Target, the bacterial cell filamentation protein Fic: MRIEDETVWLTQAQMVDLFGRERTVITKHINNIFKEKELVEKSNVHFLHTPISDKPVKFYSLDVIISVGYRVKSQRGTQFRIWANSILKVTY

Starting binder, a 92-residue minibinder: ESPAEADLNLIKSFIEEGASAEAVALAFLVMVSIGKKNGKKFSKEQIKKIVELLTKYFPDEKEALESLIYELAKKNGLSKKFADKFIKLFNN

Computed backbone of the complex, before any changes:
């Protein structure tokens, strides 16, 4: 988990934990987000070094996290969308 | 409906599904980040209710949750005094 510019960036493993779906499902949704050009990979993926790993770790932007939440078919995904819709309806 | 009601329902639903303390904390962090990007900030009362839920269902995870709550308060633009107040809830 990384907090940058007062926003959250998550790894794929953290999105797996958050949404309660298999890694392969989360990977599929992420790949489709970029394949469908919903989001641009260059601005929504960071490679950061962490003390735990010798290799850079891939972090995904809040926009990717939101899009995955709208794509996952799970109880957590459903509840996330209900919540997210309430925010979008209430804000400007 | 208010963001407070939606916030609480999302957190409750994750807990009812048996989500880990980390998954629930990640959910809360994502919620705060989305709210902030959409011109909404969580009120002290909203954060208090969520902290009370986390403490009730994850009493053995106090230190990890405490650290996260402090980061959330800071990220939400809340004072150090406000963040300290929430941290004290874990100590009582």
């Amino acid at each position: 988990m990384r907090i940058e510019d007062e926003t959250v960036w998550l790894t794929q493993a953290q999105m797996v934990d958050l949404f309660g779906r298999e890694r392969t499902v989360i990977t599929k949704h992420i790949n489709n987000i970029f394949k469908e050009k919903e989001l641009v990979e260059k601005s929504n993926v960071h490679f950061l070094h962490t003390p735990i790993s010798d290799k850079p770790v891939k972090f995904y932007s809040l926009d990717v996290i939101i899009s995955v939440g709208y794509r996952v078919k799970s109880q957590r995904g459903t509840q996330f969308r209900i919540w997210a819709n309430s925010i979008l309806k209430v804000t400007y | 409906e208010s963001p407070a009601e939606a916030d609480l329902n999302l957190i409750k639903s994750f807990i009812e599904e048996g989500a880990s303390a980390e998954a629930v904390a990640l959910a809360f962090l994502v919620m705060v980040s989305i709210g902030k990007k959409n011109g909404k900030k969580f009120s002290k009362e909203q954060i208090k209710k969520i902290v009370e839920l986390l403490t009730k269902y994850f009493p053995d995870e106090k230190e990890a949750l405490e650290s996260l709550i402090y980061e959330l308060a800071k990220k939400n633009g809340l004072s150090k005094k406000f963040a300290d107040k929430f941290i004290k809830l874990f100590n009582n």

The site is a largely helical surface of Fic. Its hydrophobic part, including Leu62, Ile65, Ile66, Phe80, Trp83 and Ile87, meets the binder's second helix, while the binder's first helix runs past target Gln75, Arg76, Gln79 and Trp83. All structures and outcomes here are computed, with no assay behind them.

## Mutant 1: Glu17→Gln

Carrying Glu17→Gln, the binder is predicted to hold the target about as well as the starting design, which remains the running best. Binder Glu17 touches target Gln75 and forms a salt bridge with Arg76. Glutamine keeps the Gln75 contact and hydrogen-bonds to the Arg76 backbone instead, so the charge appears dispensable.

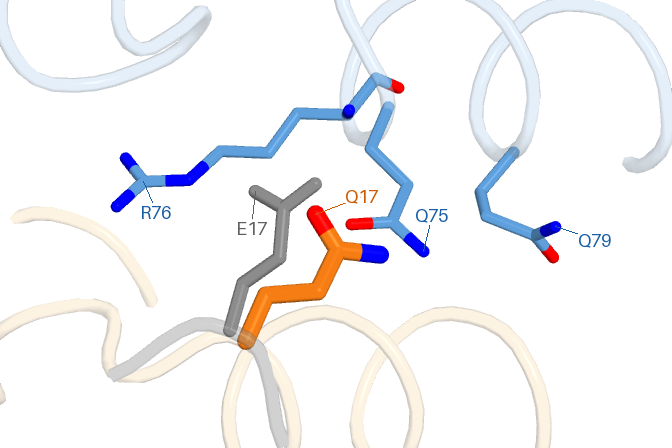
Glu17→Gln beside target Gln75, Arg76 and Gln79, with the old side chain gray, the new one orange and target residues blue. In every panel, a dashed line is a polar contact in that particular model; the description keeps to bonds found in a majority of the models.

## Mutant 2: Met31→Ala, Lys75→Arg

Against the running best, Met31→Ala with Lys75→Arg is predicted to give a poorer binder. Alanine still touches target Trp83 but offers less nonpolar surface than methionine. Arginine reaches target Ile52 and Phe59, whereas lysine only grazed Ile3. Binder Ile34 and Asn38 lose target Phe80 and Ile87, respectively. A loosened hydrophobic center is plausible, though neither substitution is isolated.

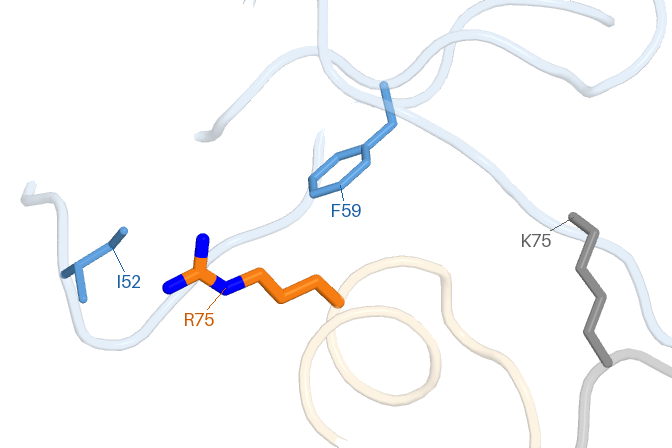
Lys75→Arg near target Ile52 and Phe59, with the old binder laid onto the new pose.

## Mutant 3: Pro3→Lys, Glu71→Asn

With Pro3→Lys and Glu71→Asn, binding is expected to stay about level, and the running best stands. Neither position makes a lasting target contact before or after, which probably explains the tolerance.

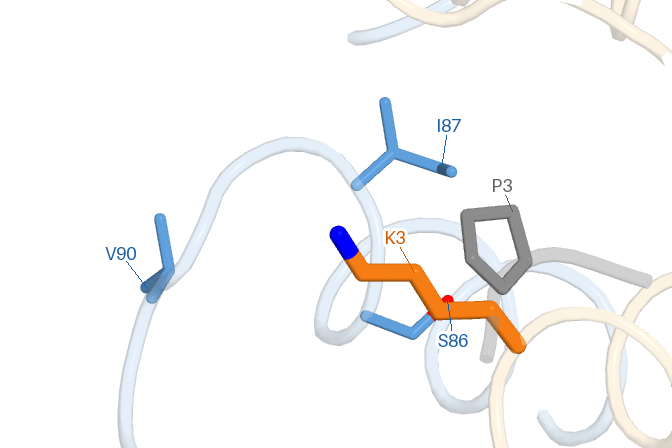
Pro3→Lys with target Ser86, Ile87 and Val90.

## Mutant 4: Ala27→Ser, Ile34→His

When Ala27→Ser and Ile34→His are introduced, the modelled complex is weaker. Position 27 only brushes target Leu18 in either form. Binder Ile34 nestles among target Leu62, Ile66, Phe80, Trp83 and Ile87; histidine retains only Ile66 of these and adds Leu88. A polar ring in this hydrophobic pocket is the likelier cause.

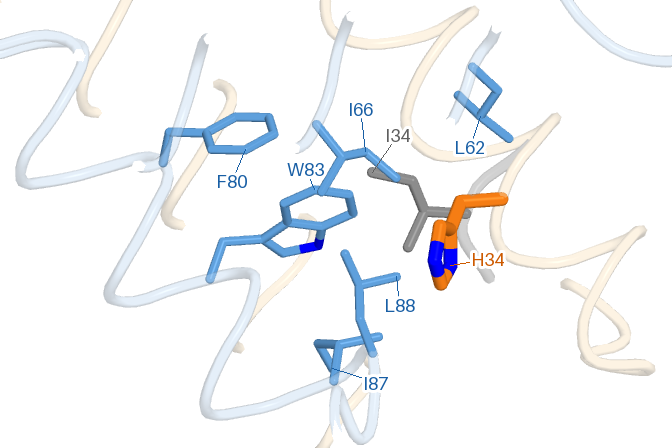
Ile34→His among target Leu62, Ile66, Phe80, Trp83, Ile87 and Leu88.

## Mutant 5: Phe14→Asp, Ile34→Tyr

Owing to Phe14→Asp and Ile34→Tyr, the complex is predicted to weaken greatly. Binder Phe14 lies against target Leu18 and Arg76; aspartate pairs with the arginine but abandons the leucine. Tyrosine keeps most of the pocket contacts, exchanging target Phe80 for Ala84. The new salt bridge apparently cannot offset the altered nonpolar packing, and either substitution could be responsible.

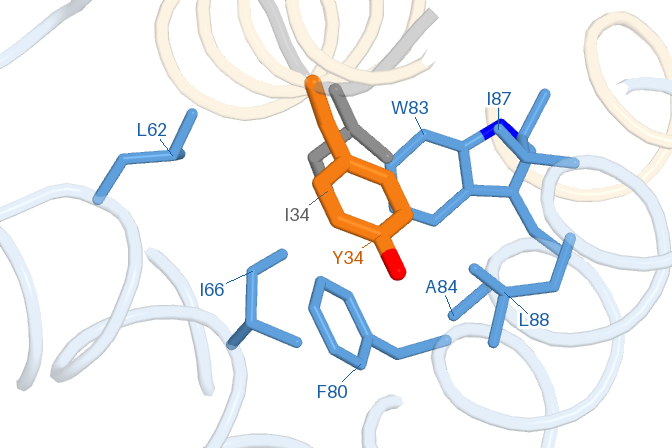
Ile34→Tyr among target Leu62, Ile66, Phe80, Trp83, Ala84 and Ile87.

## Mutant 6: Phe14→Trp, Leu26→Ser

Carrying Phe14→Trp and Leu26→Ser, the binder forms a weaker predicted interaction than the running best. Tryptophan keeps target Leu18 and Arg76, adds Phe19 and Gln79, and hydrogen-bonds to the Arg76 backbone. Serine gives up the leucine's contact with target Gln14 and only skims Leu18. That loss may outweigh the gains, or the larger ring may fit less well.

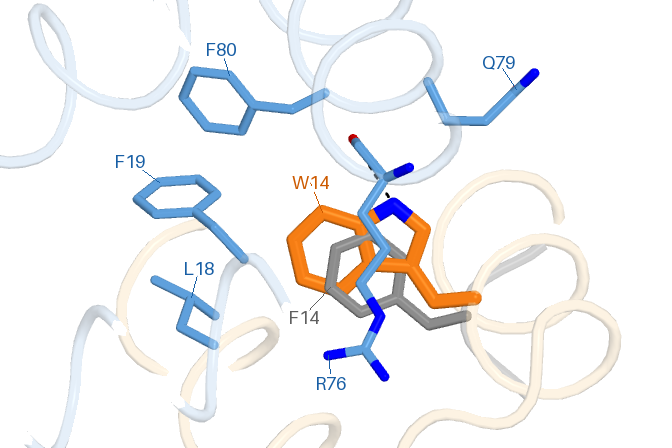
Phe14→Trp with target Leu18, Phe19, Arg76 and Gln79.

## Mutant 7: Ala6→Lys, Lys37→Arg

Against the running best, Ala6→Lys with Lys37→Arg is predicted to give a better binder. Lys6 rests on target Ser86, which alanine scarcely reached. Arg37 lies against target Leu62 and forms a salt bridge with Asp63, both marginal contacts for lysine. Firmer contact at the rim may explain the gain, though the credit cannot be divided. Both substitutions are carried forward.

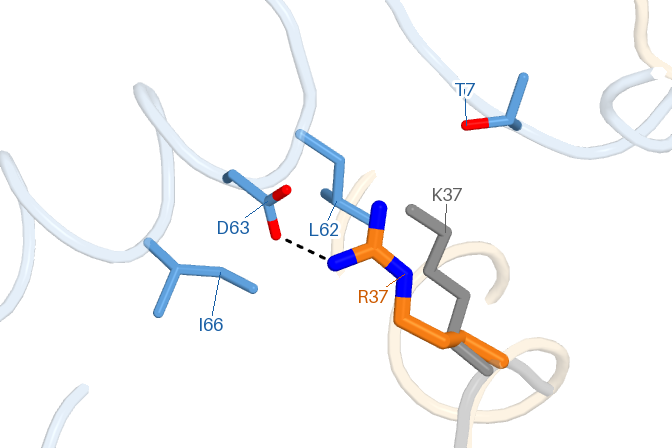
Lys37→Arg beside target Leu62 and Asp63.

## Mutant 8: Arg37→Glu, Ser79→Leu

With Arg37→Glu and Ser79→Leu, binding is expected to stay roughly level, and mutant 7 remains the running best. Glutamate keeps the contact with target Leu62 but sets a like charge near Asp63. Leucine makes no stable contact where serine grazed target Asp5 and Glu6. Unless the substitutions offset each other, the salt bridge at position 37 seems to matter little.

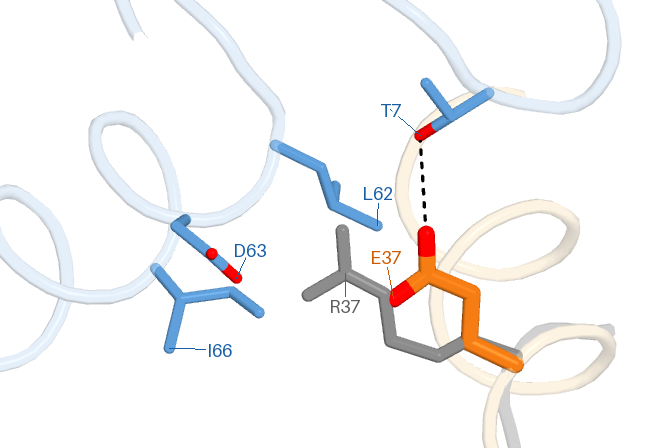
Arg37→Glu beside target Leu62 and Asp63.

## Mutant 9: Val30→Ile

When Val30→Ile is introduced, the modelled complex is about as tight as before, so valine stays. Valine touches target Ile65, and the larger isoleucine also reaches Val8, Leu10 and Leu62. There seems to be room for either, but the added contacts bring no evident benefit.

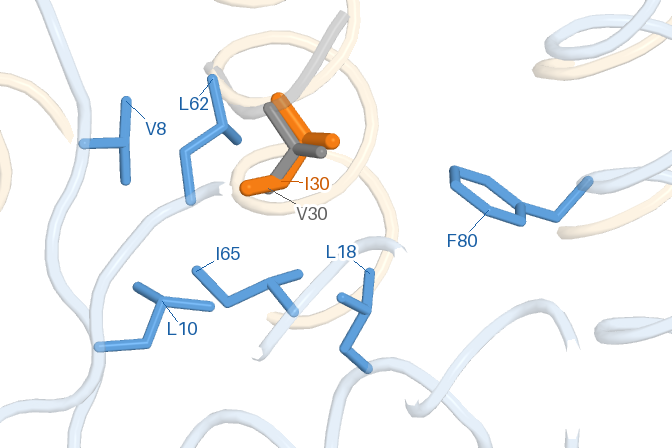
Val30→Ile among target Val8, Leu10, Leu62 and Ile65.

## Mutant 10: Gly77→Ala

Owing to Gly77→Ala, the complex is predicted to strengthen greatly. In this binder loop, glycine only skirts target Glu4, Asp5 and Thr7. Alanine sits against target Trp9 and Phe59 and forms a backbone-to-backbone hydrogen bond with Trp9. Binder Lys75 also gains target Phe59, Phe82 gains Glu6, and Leu29 replaces Ser33 against Val8. The methyl group probably restricts the loop while giving the aromatic rings a nonpolar partner. This mutant becomes the running best.

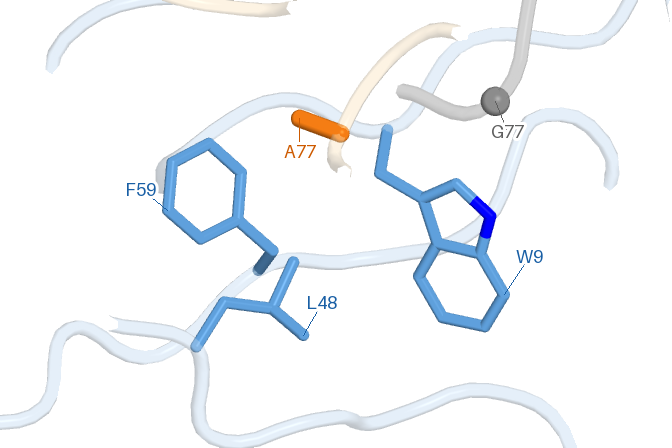
Gly77→Ala near target Trp9, Leu48 and Phe59, with the old binder laid onto the new pose.

## Mutant 11: Ile34→Val, Asn38→Thr

Carrying Ile34→Val and Asn38→Thr, the binder is predicted to hold the target less well than the running best. Valine keeps target Leu62, Ile66 and Trp83 but loses Phe80, while threonine touches Ile87 as asparagine did. Binder Leu29 also leaves target Val8. An underfilled pocket is a reasonable inference, although threonine may contribute.

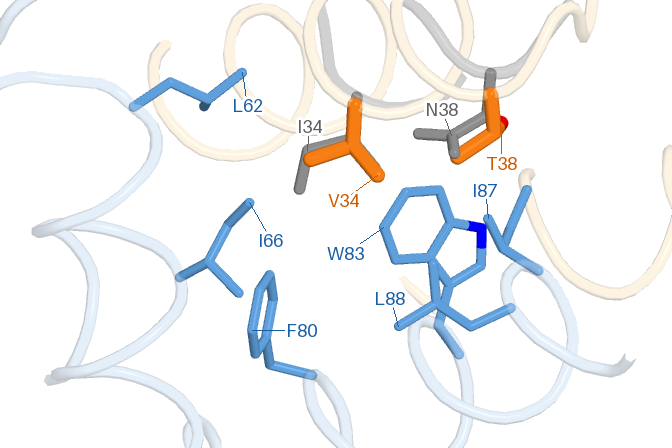
Ile34→Val and Asn38→Thr with target Leu62, Ile66, Phe80, Trp83 and Ile87.

## Mutant 12: Asp7→Val, Phe82→Leu

Against the running best, Asp7→Val with Phe82→Leu is predicted to give a much poorer binder. Valine touches target Trp83 but cannot accept the hydrogen bond that aspartate did. Leucine loses the phenylalanine's contacts with target Glu6 and Thr7. Binder Lys85 also loses its salt bridge to target Glu6, Phe14 leaves Leu18, and Leu29 leaves Val8, suggesting widespread loosening.

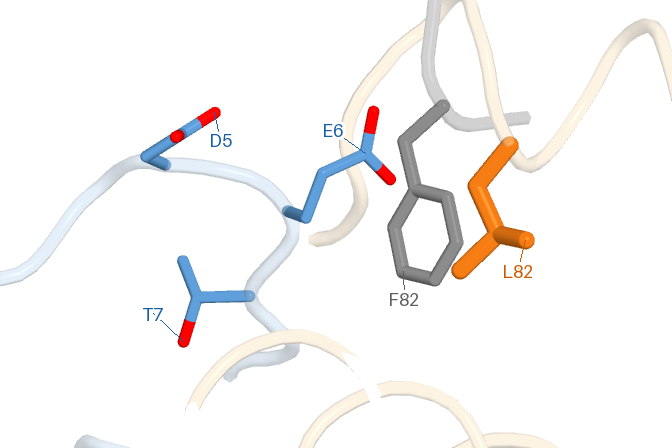
Phe82→Leu beside target Asp5, Glu6 and Thr7.

## Mutant 13: Glu17→Lys, Ile34→Tyr

With Glu17→Lys and Ile34→Tyr, binding is expected to decrease. Lysine keeps target Gln75 but loses Arg76, and tyrosine trades target Phe80 for Ala84 and Ile87. Binder Phe82 also comes away from target Glu6 and Thr7. Since glutamine was tolerated at position 17, the added positive charge or the bulky tyrosine is a likelier cause than the missing salt bridge.

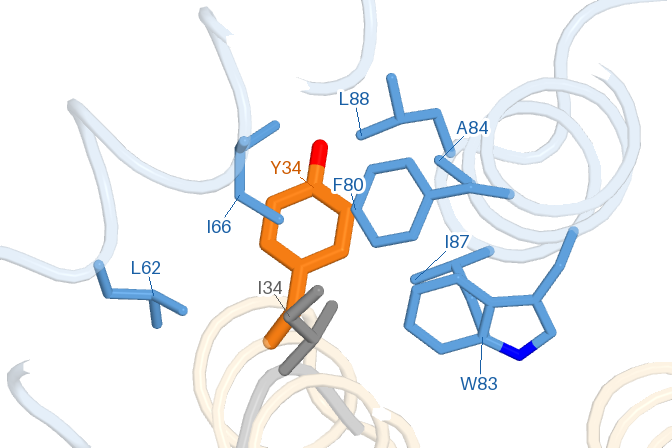
Ile34→Tyr among target Leu62, Ile66, Phe80, Trp83, Ala84 and Ile87.

## Mutant 14: Lys40→Met

When Lys40→Met is introduced, the modelled complex is weaker. Both side chains touch target Ile87 from a binder loop, so the local contacts do not explain the result. Farther away, binder Phe82 loses target Thr7, and Lys85 loses its salt bridge with Glu6.

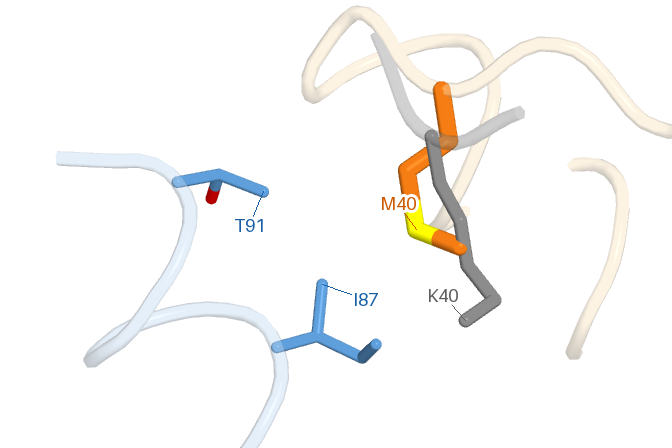
Lys40→Met beside target Ile87 and Thr91.

## Mutant 15: Met31→Gln

Owing to Met31→Gln, the complex is predicted to weaken sharply. Methionine lies against target Trp83. Glutamine keeps that contact, adds Ile87 and hydrogen-bonds to the backbone of Phe80 and Ala84, while binder Phe82 and Lys85 lose target Thr7 and Glu6, respectively. Burying an amide probably costs more than these bonds repay. With mutant 2, this suggests a need for a sizeable nonpolar side chain.

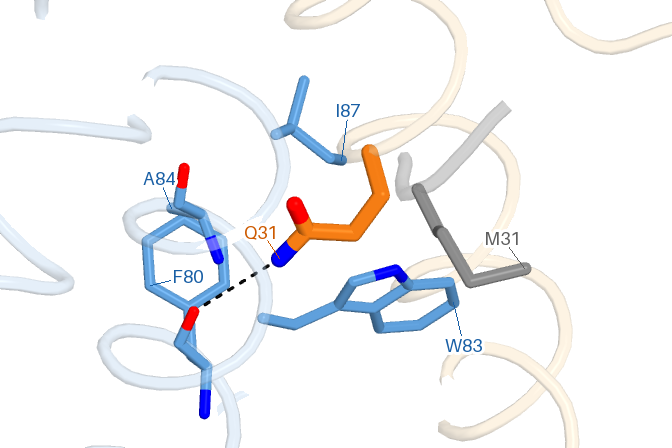
Met31→Gln with target Phe80, Trp83, Ala84 and Ile87.

## Mutant 16: Ser13→Ala

Carrying Ser13→Ala, the binder forms a far weaker predicted interaction than the running best. Both residues touch target Gln79, so this contact does not account for so large an effect. The first helix appears to shift: binder Leu10 moves from target Gln79 to Ile82, and Ile11 and Phe14 gain Trp83 and Gln79, respectively. Binder Ile34 also loses target Phe80, and Leu29 loses Val8.

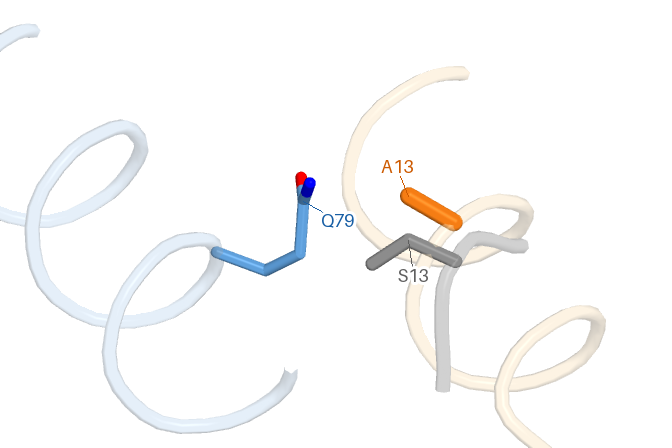
Ser13→Ala beside target Gln79.

## Mutant 17: Phe82→Leu

Against the running best, Phe82→Leu alone is predicted to give a poorer binder. Leucine again fails to hold target Glu6 and Thr7, and binder Leu29 leaves target Val8. The broad aromatic ring probably braces this stretch of the target. The drop is smaller than in mutant 12, suggesting that binder Asp7 also contributes.

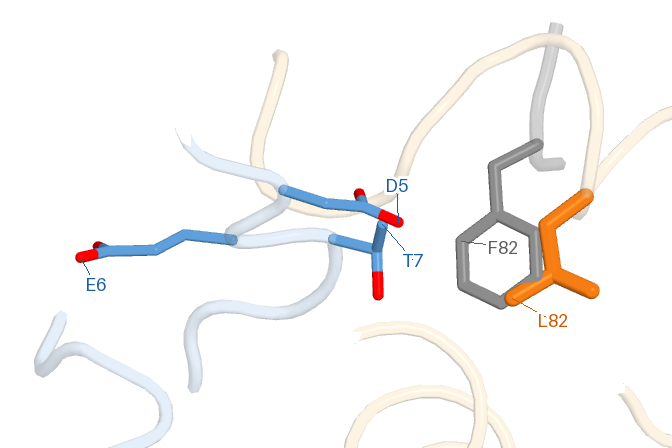
Phe82→Leu with target Asp5, Glu6 and Thr7.

## Final design and target preferences

The overall best is mutant 10, which carries Ala6→Lys, Lys37→Arg and Gly77→Ala and is predicted to bind far better than the starting design.

Final sequence: ESPAEKDLNLIKSFIEEGASAEAVALAFLVMVSIGKRNGKKFSKEQIKKIVELLTKYFPDEKEALESLIYELAKKNALSKKFADKFIKLFNN

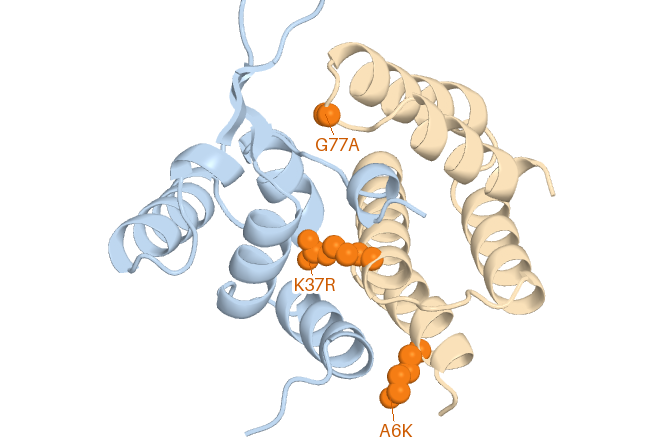
The whole final complex, with the target pale blue, the binder pale orange and side chains that differ from the start as orange spheres.

The predictions favor a nonpolar center on the binder's second helix, with Met31 against target Trp83 and Ile34 among Leu62, Ile66, Phe80 and Trp83. Every replacement at position 34 loses Phe80 and fares worse, though each comes with another substitution. Position 30 accepts valine or isoleucine.

They also favor alanine over glycine at binder position 77, against target Trp9 and Phe59, and phenylalanine at 82, over Glu6 and Thr7. On the first helix they support keeping Ser13 beside target Gln79 and, less directly, Asp7 as a hydrogen-bond partner for Trp83 and Phe14 against Leu18 and Arg76.

At the rim, binder Lys6 and Arg37 are favored as a pair, and lysine is preferred to methionine at 40, but the salt bridges from positions 17 and 37 appear optional. The predictions argue against putting polar groups into the hydrophobic center, shrinking its side chains, or assuming that extra contacts mean tighter binding.